Substitutions in a nanobody against a Nocardia DUF397 protein

The site on this DUF397 domain-containing protein, from an unclassified Nocardia, posed a problem of grip. It consisted largely of strands rich in glycine, alanine, serine and valine, which offer little side-chain bulk to hold, bordered by loops carrying aspartates. A binder had to cover the small residues closely while accommodating the charges beside them. Every structure and binding outcome described here was computed, and none was measured.

The target sequence, possibly one domain of the protein, was: MSAPDLPRIRGWFKSSWSSETQTCVEVRLGDEVVTVRDSKFIGSAEYQPVVSVAAGQWPALLELAGRRVSGEVADSVAIAVGDDGGAVISGQGVSLVYDRGEWDAFVKGVVAGEFAFG

The starting nanobody was: QVQLQESGGGLVQAGGSLRLSCAASRSISSLLVMNWYRQPPGMQRELVATILATGGTLYADSVKGRFTISRDRARNTVYLQMNSLKPEDTGVYYCNAIADSKAAGGLEQYWGQGTQVTVSS

Here is the predicted structure of the unmutated complex.
Amino acid sequence: MSAPDLPRIRGWFKSSWSSETQTCVEVRLGDEVVTVRDSKFIGSAEYQPVVSVAAGQWPALLELAGRRVSGEVADSVAIAVGDDGGAVISGQGVSLVYDRGEWDAFVKGVVAGEFAFG
Amino acid sequence: QVQLQESGGGLVQAGGSLRLSCAASRSISSLLVMNWYRQPPGMQRELVATILATGGTLYADSVKGRFTISRDRARNTVYLQMNSLKPEDTGVYYCNAIADSKAAGGLEQYWGQGTQVTVSS
């Protein structure tokens, strides 16, 4: 049994295509769960909406995002992509809305492999 | 502009049922999703159910198996059928629609004013 690749340093991160001043998709890669949030949120972090995706389902969600198509994964999370490039990520209990610039930066990061498990 | 209006809330005993309706003032072009949220007393608004324009549905774990979201395109209305209601389902229920808007240069959200649901034991 080989040692698994170590995950990136635990913490929230964003696409390298996001500017420092742009609001963005933020992701945290956990061992069992990937969490997604919106940097636009104002308020206490304990109340910030977070979409949770089982780690085993994360690659399928990234596949949808990279192809810029709408779809559902395991009846637990969905992406809806608008014609002019914005998107909604919906989870059980949370809906995150991203504008075209935010989504474009995220998709570029996805295609570049920045959000894959290591 | 599109306006959303919820109806069907009220007082119901635990174990009972209610059907909420959310009527849009006109058809929403380029719709992506319609959602039901709820805000329990003293708590943050939380997503309860989602229906995508493609027909897919998602539910919060706390309501799965008890609530059903559906859409009547002809009436520009989304419904939330709530069965086996519990006191913790009490709150103001809001309808939300998200659509792609060229005029807005991206996604635009529409919100209703809310309808009160109270579940007594």

Residues are numbered sequentially along each chain, with no antibody numbering scheme. Each mutant was made from, and compared with, the best design up to that point, called the parent.

It was through Leu32→Met and Gln109→Met that the binder was first modified, and its predicted affinity fell sharply. In the parent, Leu32 of CDR1 rested on target Val81 and Gly82, while Gln109 of CDR3 only grazed target Val97. The mutant could not be placed on the target with confidence. A longer, more flexible side chain at 32 may have fitted poorly, but the effects of the two substitutions could not be separated.

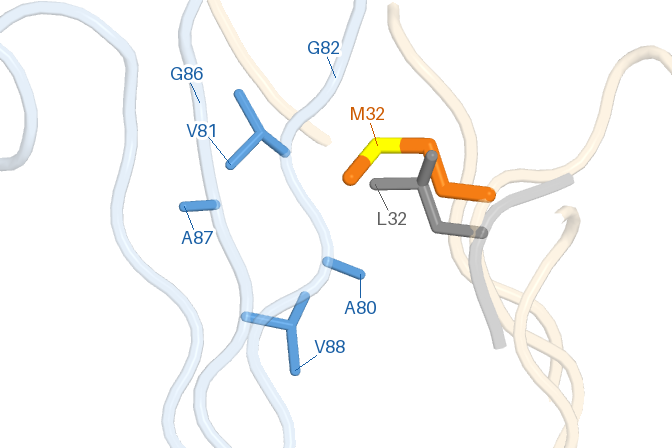
Leu32→Met is shown near target Ala80, Val81 and Gly82, with the old side chain gray, the new one orange and target residues blue. These views use one predicted model apiece and draw its polar contacts as dashes; only those that persist from model to model count as bonds in the text.

The Leu58→Pro mutant was scored, and the predicted verdict was strongly detrimental. Leu58 in CDR2 had lain across target Asp75, Ser76, Val77, Ala78 and Ser90, and with proline no reliable complex emerged. Proline reaches less far and constrains the backbone, so it probably could not cover the same stretch.

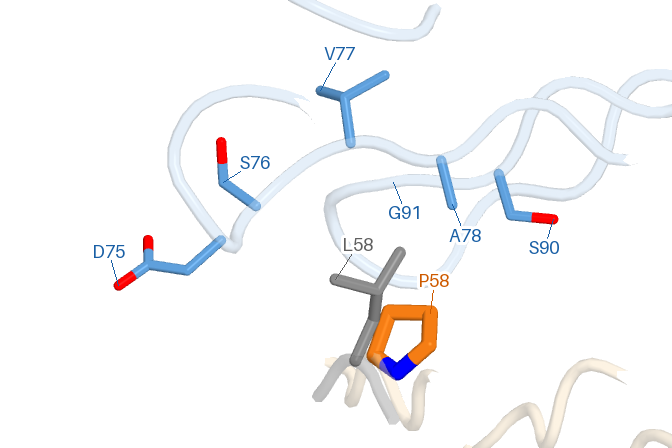
Leu58→Pro is shown with target Asp75 to Ala78 and Ser90.

As far as binding the target went, Leu107→Gln was predicted to be very harmful. This CDR3 leucine had sat against target Gly86, Ala87 and Val97, a small nonpolar patch. The mutant had no dependable binding position. Glutamine is of similar size, but its amide would likely give up water there without finding good hydrogen-bond partners.

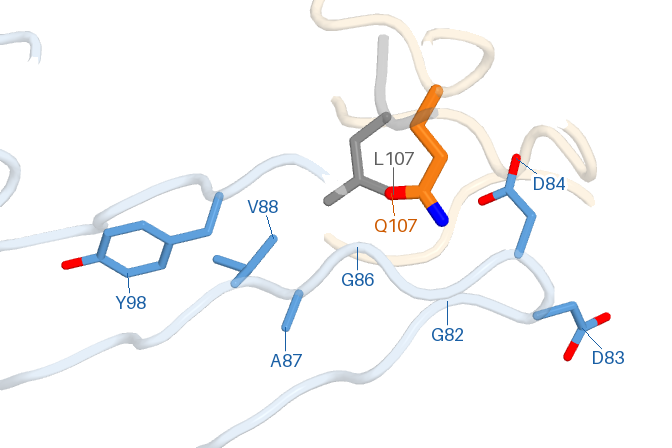
Leu107→Gln, laid onto the parent's pose, is shown with target Gly86, Ala87 and Val88.

Under Leu107→Asn, predicted binding was far worse, and the placement of the nanobody was again uncertain. Asparagine branches at the same point as leucine, so a similar outline appeared insufficient for target Gly86, Ala87 and Val97 when the side chain was polar.

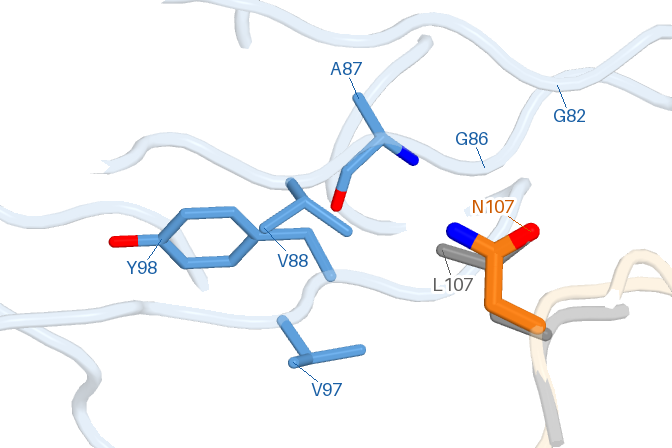
Leu107→Asn, laid onto the parent's pose, is shown with target Gly86, Ala87 and Val97.

The binder was next altered through Leu58→His, and its expected affinity dropped steeply. No trustworthy arrangement replaced the leucine's contacts with target Asp75 to Ala78 and Ser90. Histidine lacks proline's backbone constraint, which suggested that the leucine side chain itself mattered and that a flat, polar ring was a poor stand-in.

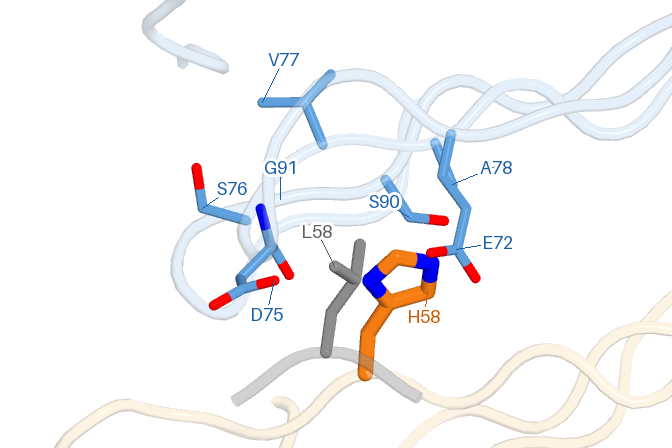
Leu58→His is shown with target Asp75 to Ala78 and Ser90.

Scoring the Gly106→Arg mutant gave a beneficial prediction. The CDR3 glycine had made a backbone hydrogen bond to target Asp84. The arginine lay against target Asp99 instead, and binder Val33 gained contact with target Val88. A positive side chain plausibly suited this acidic border, although no salt bridge was seen. The mutant became the parent.

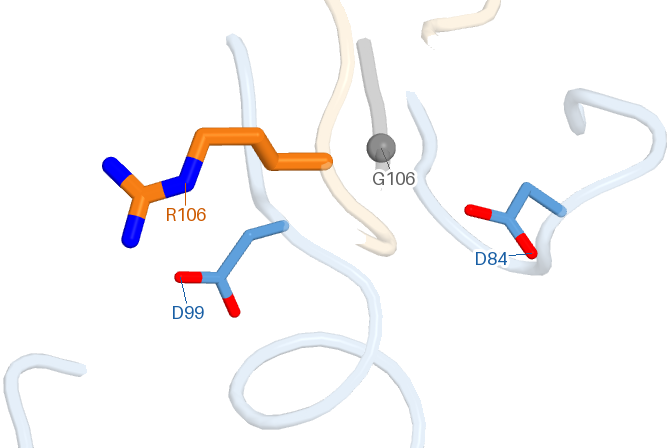
Gly106→Arg is shown with target Asp84 and Asp99.

For binding, Thr50→Ser together with Leu52→Pro was predicted to be highly detrimental. Within CDR2, Thr50 had only brushed target Ser90, whereas Leu52 had leaned on target Glu72 and Ala78. The mutant found no convincing fit. Replacing the better-engaged residue with a rigid proline was the likelier cause, though neither substitution was tested alone.

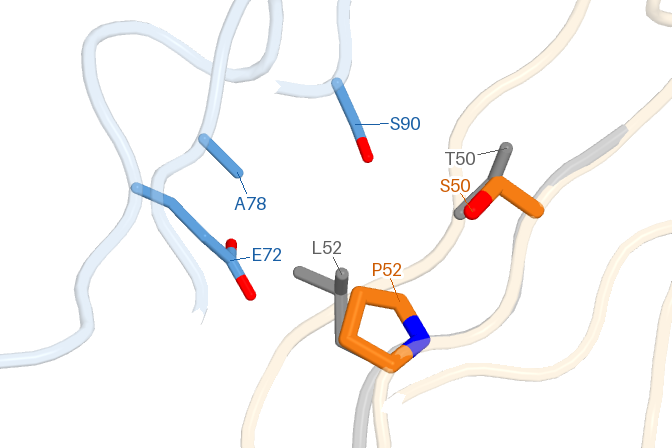
Thr50→Ser and Leu52→Pro, laid onto the parent's pose, are shown with target Glu72, Ala78 and Ser90.

Under Tyr59→Phe and Gly105→Leu, predicted binding was essentially unaffected. Tyr59 in CDR2 had made glancing contact with target Gln92 and Gly93, which phenylalanine did not sustain. Gly105 in CDR3 had shared a backbone hydrogen bond with target Arg100, while leucine merely skimmed target Asp99 and Arg100. Elsewhere, binder Leu47 and Lys64 gained hydrogen bonds to the backbone of target Gly93 and Asp75, respectively, and binder Leu52 reached target Gly71. Binder Val33 lost target Val88, and binder Leu47 lost target Ser95. These gains and losses may have cancelled, and the parent was kept.

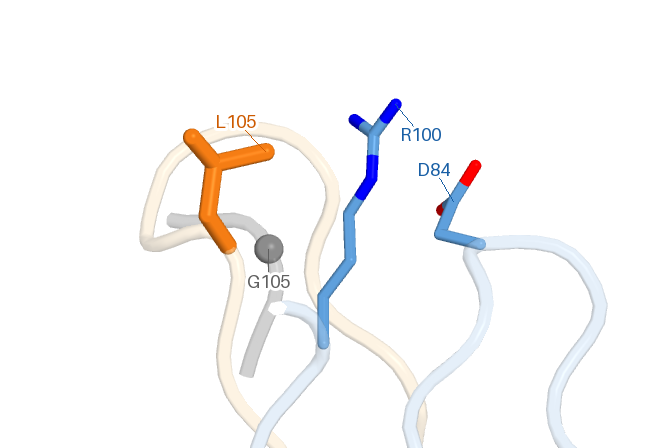
Gly105→Leu is shown with target Asp84 and Arg100.

It was through Ala53→Arg that CDR2 was next modified, and predicted affinity rose. The alanine had no consistent contact with the target, but arginine was long enough to form a salt bridge with target Asp83. Binder Leu47 also gained a backbone hydrogen bond with target Gly93 while losing contact with target Ser95. The new charge pair was the most direct explanation, since it put an idle position to use without removing a packing side chain. This mutant, carrying both arginines, became the parent.

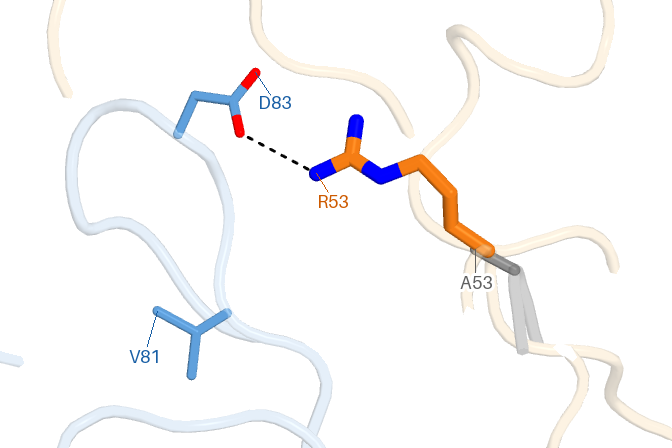
Ala53→Arg is shown with target Val81 and Asp83.

The Leu107→Val mutant was scored, and the computed verdict was strongly unfavorable, with no credible complex. Valine kept the nonpolar character that the amides had lacked, but it is shorter than leucine and branches next to the backbone. Covering target Gly86, Ala87 and Val97 therefore seemed to require reach and shape as well as hydrophobicity.

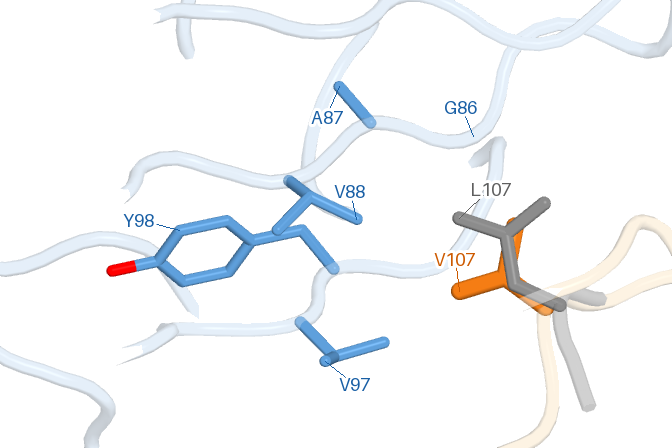
Leu107→Val is shown with target Gly86, Ala87 and Val97.

As far as binding went, Leu58→Glu was expected to do severe damage. The mutant could not be positioned reliably. Glutamate would bring a negative charge close to target Asp75 and onto surface that leucine had covered. Repulsion may have contributed, but the results with proline and histidine pointed to lost leucine packing as the shared cause.

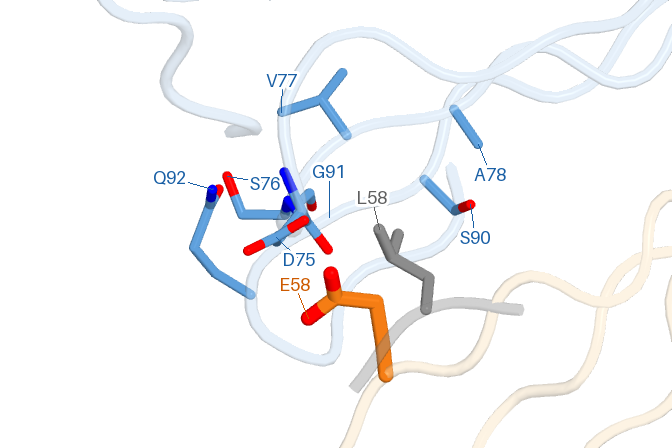
Leu58→Glu is shown with target Asp75 to Ala78 and Ser90.

Under Thr54→Ala and Gln109→Tyr, modelled binding was much worse, and the docking became uncertain. Thr54 in CDR2 had only just reached target Ser70, and Gln109 was equally marginal at target Val97, so the contacts did not explain the size of the loss. Both mutants that replaced Gln109 had fared badly, but each carried a second substitution.

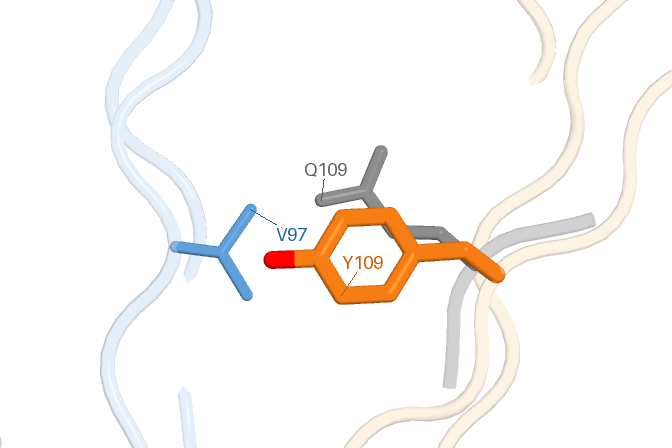
Gln109→Tyr is shown with target Val97.

The binder was then changed through Asp100→Arg and Gly105→Glu, and its predicted affinity fell a long way. Binder Asp100 in CDR3 had sat close to the like charges of target Asp83 and Asp84, yet it also hydrogen-bonded to their backbone and nestled against target Gly82 and Asp83. Arginine lost those bonds and simply rested on target Asp84. Glu105 scarcely met that same aspartate and lacked the glycine's backbone bond to target Arg100. A new contact between binder Ile98 and target Val97 did not compensate.

Because the Gly105 bond had also disappeared in the neutral Leu105 mutant, the loss of Asp100 was a reasonable suspect. Its carboxylate can accept hydrogen bonds from backbone amides, which an arginine side chain cannot. However, Glu105 brought its own negative charge near target Asp84, so the cause remained open.

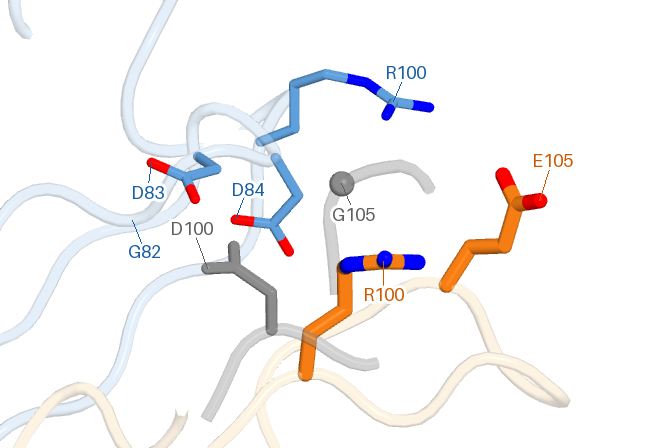
Asp100→Arg and Gly105→Glu are shown with target Gly82, Asp83, Asp84 and Arg100.

Scoring the mutant with Leu31→Phe and Leu32→Val returned a favorable prediction. CDR1 position 31 had no lasting target contact as either residue. Leu32 had covered target Ala80, Val81 and Gly82, and valine kept Ala80 and Gly82. Meanwhile binder Val33 came onto target Ala80, and binder Leu52 onto target Gly71 and Ala80. The smaller residue may have let its neighbors settle closer to the strand, though an indirect effect of Phe31 was also possible. Both substitutions passed into the new parent.

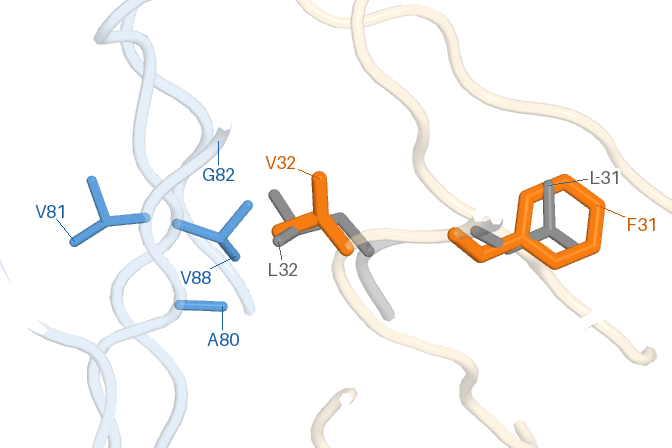
Leu31→Phe and Leu32→Val are shown with target Ala80, Val81 and Gly82.

Where target binding was concerned, Leu107→Gly was predicted to be deeply detrimental. With no side chain left to cover target Gly86, Ala87 and Val97, the mutant had no well-defined binding mode. This agreed with the valine result, and added flexibility in CDR3 may have compounded the loss.

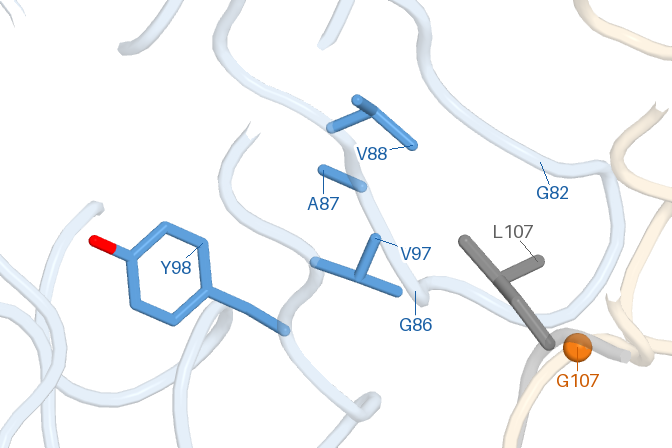
Leu107→Gly, laid onto the parent's pose, is shown with target Gly86, Ala87 and Val97.

Under Leu52→Asn and Leu107→Tyr, predicted binding was far worse. The nanobody shifted on the target. Asn52 did not maintain the leucine's hold on target Gly71 and Ala80, and Tyr107 kept target Val97 but left Gly86 and Ala87. Binder Val33 also lost target Ala80, binder Leu47 lost target Val94, and binder Asp100 lost its bond to the backbone of target Asp84. An oversized ring at 107, a polar residue at 52, or both could have displaced the interface. The parent was retained.

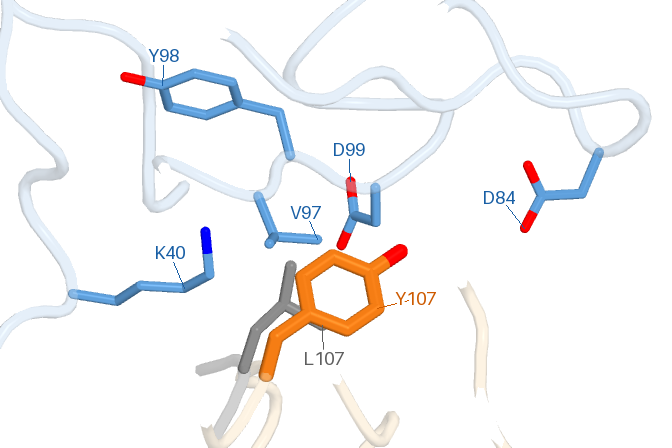
Leu107→Tyr is shown with target Asp84, Val97 and Asp99, with the parent laid onto the mutant's pose.

The best design overall carried Leu31→Phe, Leu32→Val, Ala53→Arg and Gly106→Arg. It was predicted to bind far better than the starting nanobody, and its interface was modelled with confidence.

Its sequence was: QVQLQESGGGLVQAGGSLRLSCAASRSISSFVVMNWYRQPPGMQRELVATILRTGGTLYADSVKGRFTISRDRARNTVYLQMNSLKPEDTGVYYCNAIADSKAAGRLEQYWGQGTQVTVSS

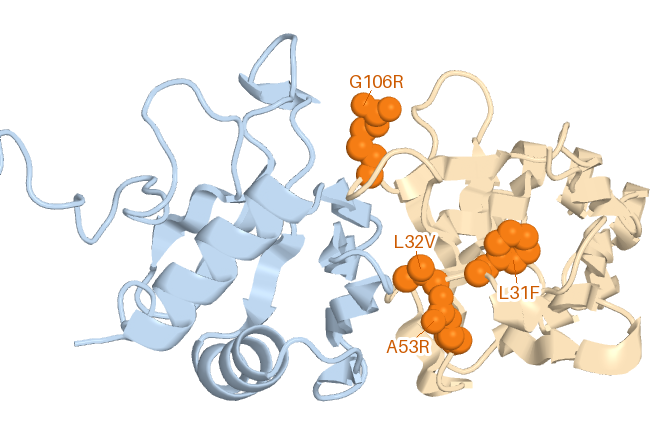
The final complex is shown with the target pale blue, the binder pale orange and the side chains that differ from the start as orange spheres.

The predictions favored medium-sized aliphatic side chains over the target's strands. The clearest cases were binder Leu107 on target Gly86, Ala87 and Val97, and binder Leu58 on target Asp75 to Val77 and Ser90, where every replacement tried was heavily penalized. Binder Val32, Val33 and Leu52 gathered around target Ala80, binder Ile98 covered target Val88, and framework Leu47 lay on target Gly93 and Val94. Of these, only positions 32 and 52 were varied, always alongside another substitution.

At the acidic border, the predictions favored arginine at binder positions 53 and 106. Arg53 paired with target Asp83, whereas Arg106 no longer showed a clear contact in the final model, leaving its role less certain. They also favored keeping binder Asp100, which hydrogen-bonded to the backbone of target Asp83 and Asp84 despite the like charges. Binder Gly105 and Lys64 added bonds to the backbone of target Arg100 and Asp75, though the glycine appeared replaceable in one mutant. The predictions argued against polar or shorter side chains at 58 and 107 and, more tentatively, against tyrosine at 107, replacing Leu52 or Gln109, and reversing a charge without checking what hydrogen bonds it made.